Designing an antibody Fv against a DUF960 domain protein

The target is a DUF960 domain-containing protein from Eubacteriales. The site covers a helical stretch, the charged loop after it and neighboring strands. All structures and binding effects here come from computation, and none has been measured.

Target sequence: MFDKERYITRGIMEQINPLIYLILWEMLDEKDVEEKDYLQVFDLKISEEEEGLQEIIHTQEKYNNSMKFYTNFGVNAKVYVIDTGESETMFLEGEL

Starting Fv: VH: EVQLQQSGPELVKPGASVKISCKASGYTRTKHYINWVKQSHGKNLEWIGLIDLDDGDTRYNQKFKGKATLTVDKSSRTAYMELLSLTSEDSAVYYCARSTSSYSRFSVWGAGTTVTVSS VL: DIQMTQTTSSLSASLGDRVTISCRASQDIIYKLHWYQQKPDGTVNLLIFYSAPLPSGVPSRFSGSGSGTDYSLTISNLEQEDIATYFCQQRHSLVPTFGGGTKLEIK

Predicted structure:
């Protein structure tokens, strides 16, 4: 799983800065995510407490992790990655 | 918080070998790769290779195959690098550095180990 | 291997100055560029990843930019603790490579 061609939807391309969705792919590829579920969930939150701070919460059934970093291109969004058996696609909540 | 503790300086003769260590400590929820980096003349940084602390899988820069051997003691969370057939060209500071995937940035660095090869 | 070039090997500036350090890749690396700070005592820290984002705890006077083959690190309001050598690194290829470093001194 997650060893196939990777795609992003138009919604991702239009709403998520490339620097952010590259980080999402990297979080998916971390060694700790060895027993990958076919559905990966990323909750992207702009901090209300600290200017410029992006928080990302990555979850699947047996795993969660978080990351924080400063950026000028922060976004509030819920992002999914799904492995359909033929490809891996990143998309926004409500898009598919 | 992950910390990397490297072994102390080594003074060795040409033709000998040396084995230096990098011990990972601190709480972590993620598995690690330990990357090794050579710094020559206080400036040039070269990646030597990486090792998975949990299963011992390795990847080498082709330049360092035959020169460097990476191993791990999983129980002590310690990575080792052995340098073989030492020459003056091997005198350098050697860093270990953590990454969370085989292609990610080096998030935590050890303090470095100075290896001096002299006759 | 992807060659990384930092054409300025050393740089002197005054406290409070704004300085910019350049890094050029021999091919498009698609934002997969990281910056490291090496203090005079040899301590190395990650400063910037993927060209621009800052890890937690890195002062906001550091900023990164660039795309394609051309990337830069900017330090605004230079402080004494910023005396260091700064290295860029690409992670686009399987073999990571570093720039030659830019040594920053305060005059």
């Amino acid at each position: 799983m997650f060893d196939k061609e990777r795609y992003i939807t138009r919604g991702i391309m239009e709403q998520i800065n490339p620097l952010i969705y590259l980080i999402l792919w990297e979080m998916l590829d971390e060694k700790d995510v060895e027993e990958k579920d076919y559905l990966q969930v990323f909750d992207l939150k702009i901090s209300e407490e600290e200017e410029g701070l992006q928080e990302i919460i990555h979850t699947q059934e047996k795993y969660n992790n978080s990351m924080k970093f400063y950026t000028n291109f922060g976004v509030n969004a819920k992002v999914y990655v799904i492995d359909t058996g033929e490809s891996e696609t990143m998309f926004l909540e409500g898009e598919l | 918080e992950v910390q990397l503790q490297q072994s102390g300086p080594e003074l060795v003769k040409p033709g000998a070998s040396v084995k230096i260590s990098c011990k990972a400590s601190g709480y972590t929820r993620t598995k690690h790769y330990i990357n090794w980096v050579k710094q020559s003349h206080g400036k040039n940084l070269e990646w030597i290779g990486l090792i998975d602390l949990d299963d011992g899988d390795t990847r080498y820069n082709q330049k360092f195959k035959g020169k460097a051997t990476l191993t791990v003691d999983k129980s002590s969370r310690t990575a080792y690098m052995e340098l073989l057939s030492l020459t003056s060209e091997d005198s350098a500071v050697y860093y270990c550095a953590r990454s969370t995937s085989s292609y990610s940035r080096f998030s935590v660095w050890g303090a470095g180990t100075t290896v001096t090869v002299s006759s | 291997d992807i060659q990384m070039t930092q054409t300025t090997s050393s740089l002197s500036a005054s406290l409070g100055d704004r300085v910019t350090i350049s890094c050029r890749a021999s091919q498009d690396i698609i934002y997969k560029l990281h910056w490291y700070q090496q203090k005079p005592d040899g301590t190395v820290n990650l400063l910037i990843f993927y060209s621009a984002p800052l890890p937690s705890g890195v002062p906001s006077r550091f900023s990164g930019s660039g795309s394609g083959t051309d990337y830069s690190l900017t330090i605004s309001n230079l402080e004494q603790e910023d005396i260091a050598t700064y290295f860029c690194q690409q992670r686009h290829s399987l073999v990571p490579t570093f720039g030659g470093g830019t040594k920053l001194e305060i005059k």

Numbering runs sequentially along each chain, with no antibody scheme. Binder residues are labelled heavy-chain or light-chain, and the others belong to the target. Each mutant is compared with the parent, meaning the best design so far.

1. If the binder undergoes light-chain Y50I, the complex is predicted to form about as readily. In CDR-L2, isoleucine keeps the tyrosine's packing against Leu22, Ile23 and Glu26 but loses the hydrogen bond to Glu26. The pose shifts and CDR-H1 trades several contacts, which may mask a cost. The parent stays.

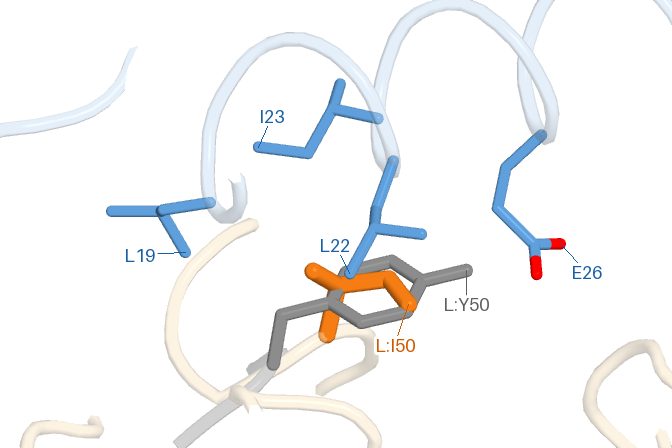
Light-chain Y50I beside target Leu19, Leu22, Ile23 and Glu26, with the old side chain gray, the new one orange and target residues blue. The close-ups each come from a single predicted structure, whose polar contacts are dashed; the text counts only contacts that most of the models share.

2. Heavy-chain Y103R, in CDR-H3, strongly disfavors predicted binding. The tyrosine lies against Glu26 and Asp29 and hydrogen-bonds to Asp29, while the mutant yields no reliable pose. Arginine looks natural beside two acids, but the ring's shape probably matters more than charge. The tyrosine stays.

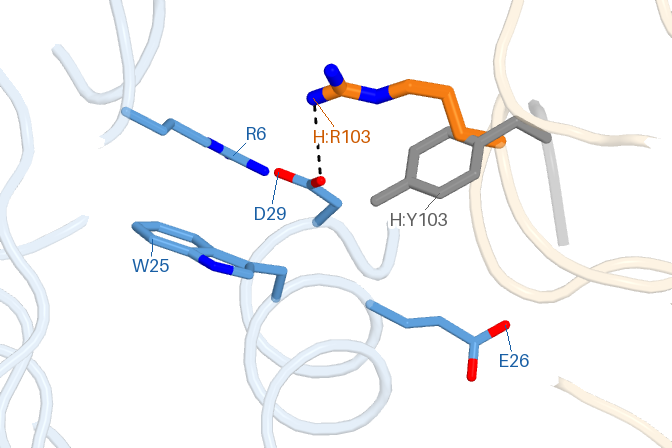
Heavy-chain Y103R with target Arg6, Trp25, Glu26 and Asp29.

3. Heavy-chain Y33V: modelled binding deteriorates sharply. This CDR-H1 tyrosine rests against the target's Lys31, and with valine the complex cannot be placed with confidence. An aromatic face suits a lysine's long chain, and valine is presumably too short to substitute. The edit is dropped.

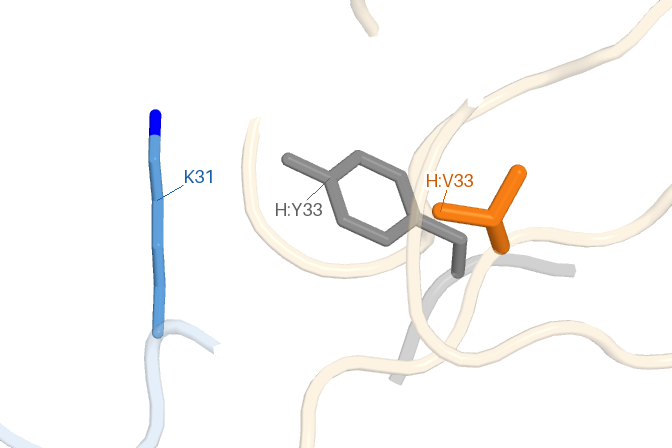
Heavy-chain Y33V with target Lys31.

4. In this model, light-chain A52Y appears to leave the binder far worse at binding. The CDR-L2 alanine only grazes Leu19, and the tyrosine version has no dependable pose. A light contact need not mean spare room, and the ring may crowd the interface or distort the loop. Alanine remains.

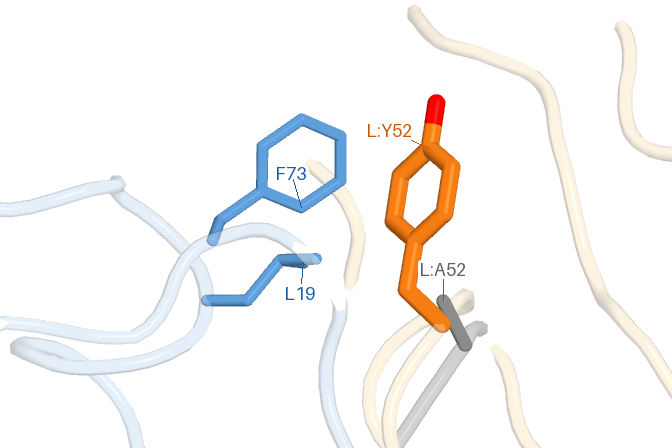
Light-chain A52Y with target Leu19 and Phe73.

5. The prediction for heavy-chain S104I is impaired binding. Both side chains sit against Glu26 from CDR-H3, but heavy-chain Arg29 loses its hydrogen bond to the Asn64 backbone, and heavy-chain Lys31 loses its backbone bond to Asp32. A bulky, greasy group beside a carboxylate may nudge the heavy chain out of place. The parent is unchanged.

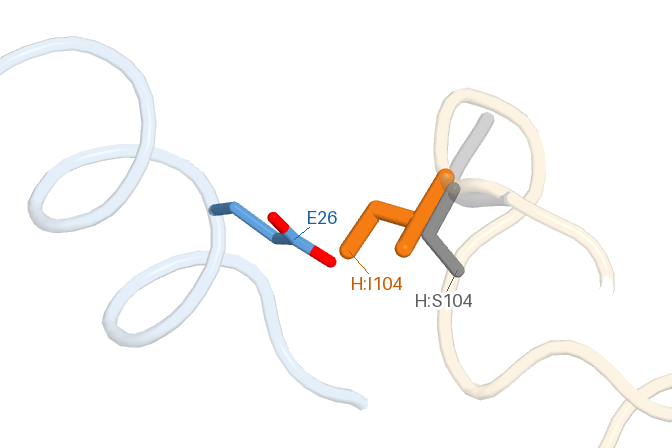
Heavy-chain S104I with target Glu26.

6. Following heavy-chain S104T, the binder is expected to bind more weakly. Threonine still meets Glu26, and heavy-chain Arg29 again loses Asn64. Keeping a hydroxyl is not enough, so size or beta-branching is the likelier problem with both replacements. Serine stays.

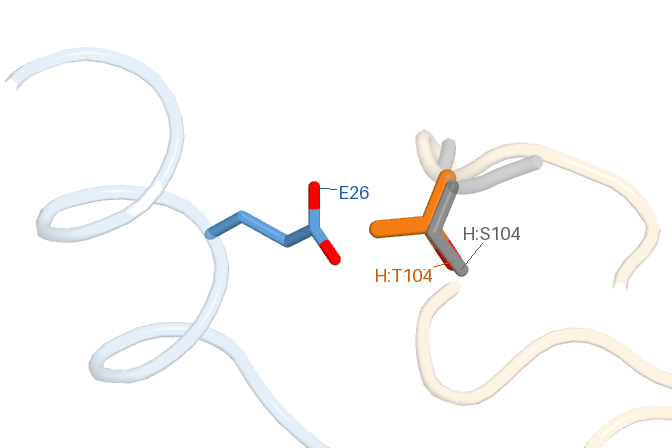
Heavy-chain S104T with target Glu26.

7. With light-chain F49V, the complex is predicted to form far less readily. Although a framework residue, this phenylalanine packs against Ile23 and Phe69, bridging helix and strand. The mutant gives no trustworthy pose, plausibly because valine cannot span that hydrophobic patch. It is set aside.

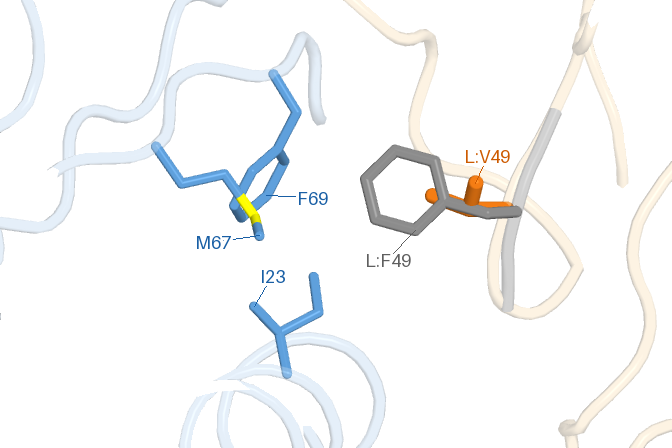
Light-chain F49V overlaid on the parent's pose, with target Ile23, Met67 and Phe69.

8. Light-chain Y31K, in CDR-L1, heavily disfavors modelled binding. The tyrosine covers Pro18, Leu19 and Leu22, whereas the lysine mutant finds no convincing pose. These nonpolar residues offer a charge no partner, which likely compounds the loss of the ring. The tyrosine is kept.

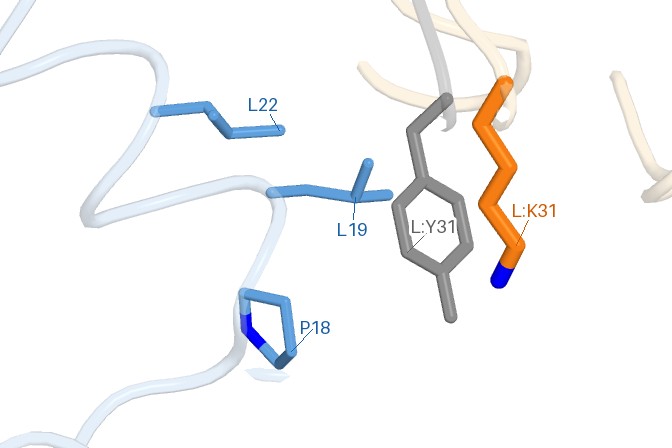
Light-chain Y31K with target Pro18, Leu19 and Leu22.

9. Heavy-chain S101T: predicted binding improves. The CDR-H3 serine just brushes Asp29, while threonine packs against Asp29 and Glu30. Next door, heavy-chain Thr100 gains a hydrogen bond to Glu30 and gives up its backbone bond to the target's Lys31. The extra methyl seems to fill space that serine leaves open. This mutant becomes the parent.

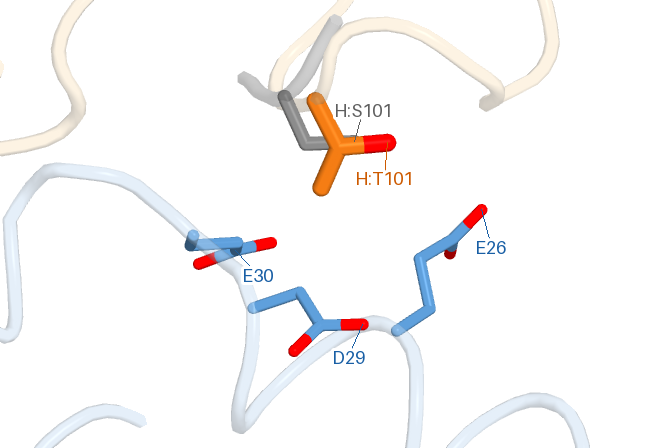
Heavy-chain S101T with target Glu26, Asp29 and Glu30.

10. Light-chain P55M appears to leave the modelled binder worse at binding. Proline and methionine both make only glancing contact with Tyr70, so the contacts do not explain it. Proline's rigidity may help shape this end of CDR-L2, and it stays.

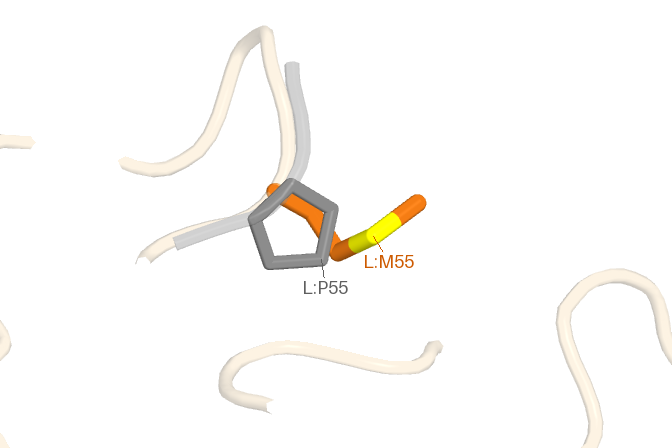
Light-chain P55M, with no target residue near enough to draw.

11. For heavy-chain R105F, the model gives impaired binding. The CDR-H3 arginine forms a salt bridge with Glu26, while phenylalanine packs against Met67 instead. Light-chain Tyr31 picks up contact with Leu22, but heavy-chain Thr100 loses its bond to Glu30. The new packing apparently cannot repay the lost polar pairings, so arginine remains.

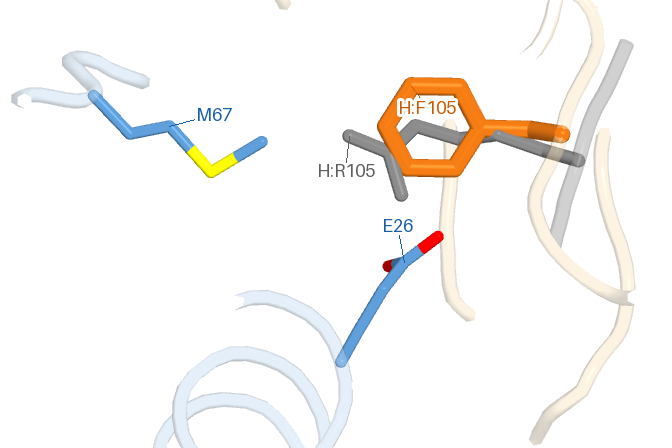
Heavy-chain R105F with target Glu26 and Met67.

12. Following heavy-chain R29K, the binder is expected to bind about as strongly as before. In the current parent, this CDR-H1 arginine packs against and hydrogen-bonds to Asn65, while lysine lies against Asp32. One long, basic side chain seems to serve about as well as the other. The parent stands.

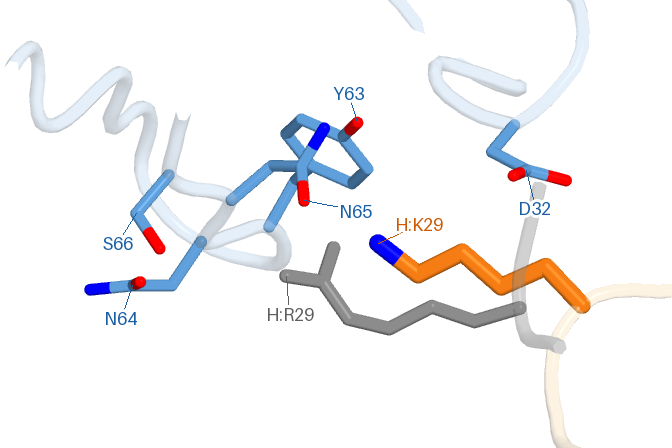
Heavy-chain R29K with target Asp32, Tyr63, Asn64, Asn65 and Ser66.

13. If the binder undergoes light-chain L54R, the complex is predicted to form more readily. In CDR-L2, both residues pack against Tyr70 and make a backbone-to-backbone hydrogen bond with it. Heavy-chain Asp55 even loses its salt bridge to the target's Lys31, so the contacts do not account for the gain. Arginine may simply suit a tyrosine ring better. This is the new parent.

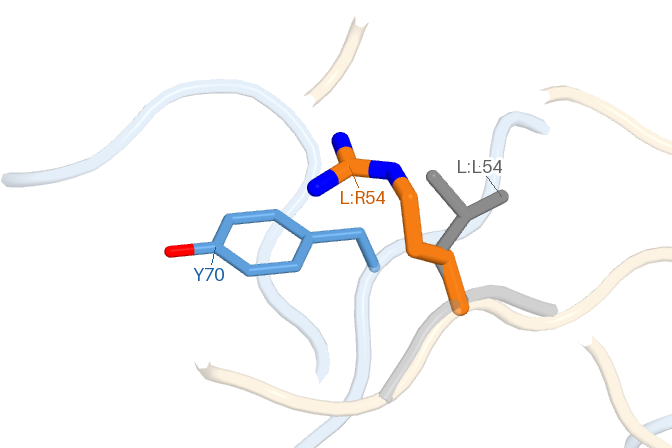
Light-chain L54R with target Tyr70.

14. Heavy-chain T30K, in CDR-H1, has a roughly neutral influence on predicted binding. The threonine now scarcely reaches Asp32. Lysine hydrogen-bonds to it through the backbone, without a salt bridge, while heavy-chain Lys31 stops packing against it. The changes appear to cancel, and threonine stays.

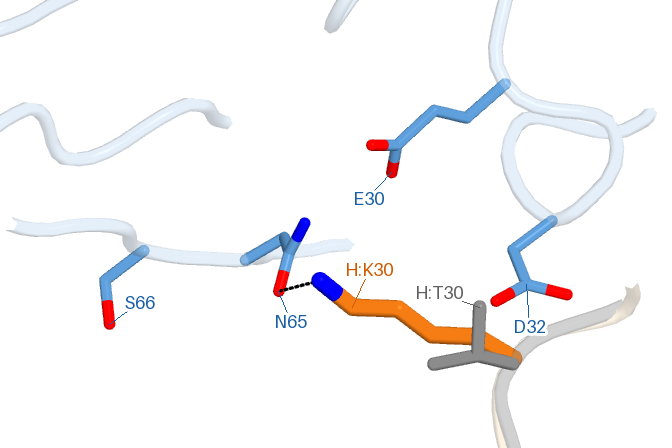
Heavy-chain T30K with target Glu30, Asp32, Asn65 and Ser66.

15. Heavy-chain D55N: computed binding holds about steady. Neither side chain keeps a stable target contact from this CDR-H2 position. With the salt bridge already absent in the parent, removing the charge probably costs little. The edit is not carried forward.

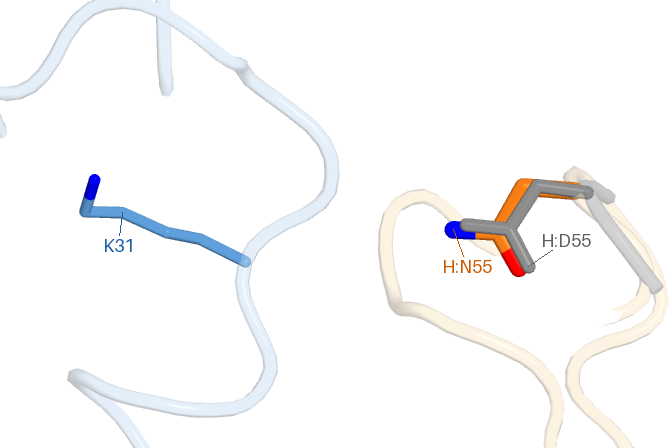
Heavy-chain D55N with target Lys31.

16. In this model, heavy-chain H32G appears to leave the binder better at binding. The CDR-H1 histidine has no lasting target contact, and glycine only skims the target's Lys31. Elsewhere, heavy-chain Arg29 gains a hydrogen bond to Asn65 and heavy-chain Asp55 regains its salt bridge to the target's Lys31, though heavy-chain Thr100 loses its bond to Glu30. The benefit is probably indirect, with glycine letting the loop settle. The edit is kept.

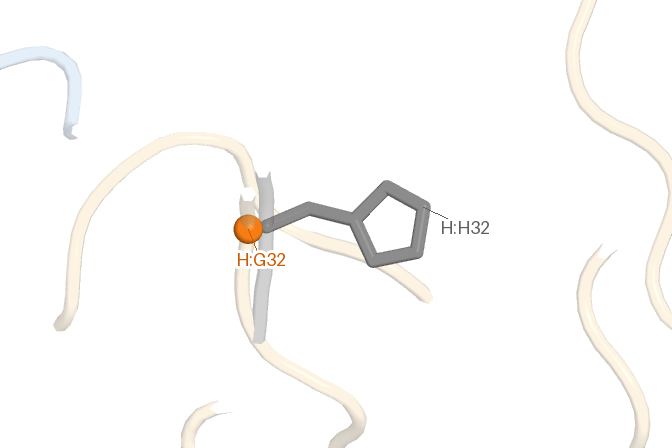
Heavy-chain H32G, with no target residue close enough to show.

The best design combines heavy-chain H32G+S101T with light-chain L54R. It is predicted to bind far better than the starting Fv, with a confidently modelled interface.

Final Fv: VH: EVQLQQSGPELVKPGASVKISCKASGYTRTKGYINWVKQSHGKNLEWIGLIDLDDGDTRYNQKFKGKATLTVDKSSRTAYMELLSLTSEDSAVYYCARSTTSYSRFSVWGAGTTVTVSS VL: DIQMTQTTSSLSASLGDRVTISCRASQDIIYKLHWYQQKPDGTVNLLIFYSAPRPSGVPSRFSGSGSGTDYSLTISNLEQEDIATYFCQQRHSLVPTFGGGTKLEIK

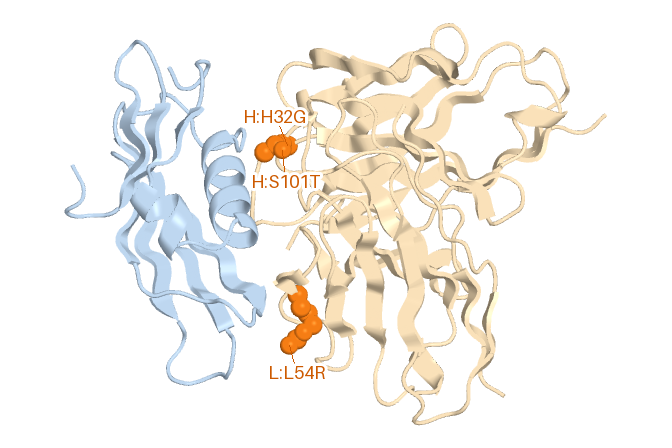
The final complex, with the target pale blue, the binder pale orange and side chains that differ from the start as orange spheres.

So what does this target want? On the nonpolar surface around Pro18, Leu19, Ile23 and Phe69, the predictions favor aromatic cover from light-chain Tyr31 and Phe49, with isoleucine tolerated at light-chain 50. Beside Tyr70, they prefer arginine to leucine at light-chain 54.

Along Glu26, Asp29 and Glu30, they favor a close polar fit from heavy-chain Thr101, Tyr103, Ser104 and Arg105. The target's Lys31 is held by heavy-chain Tyr33, Asp52 and Asp55, though the last of these salt bridges comes and goes. Nearby, glycine is favored at heavy-chain 32, and either arginine or lysine serves at heavy-chain 29.

The predictions argue against swapping contact rings for valine or charged residues, adding bulk at light-chain 52 or heavy-chain 104, giving up light-chain Pro55, and trading the Glu26 salt bridge for hydrophobic packing.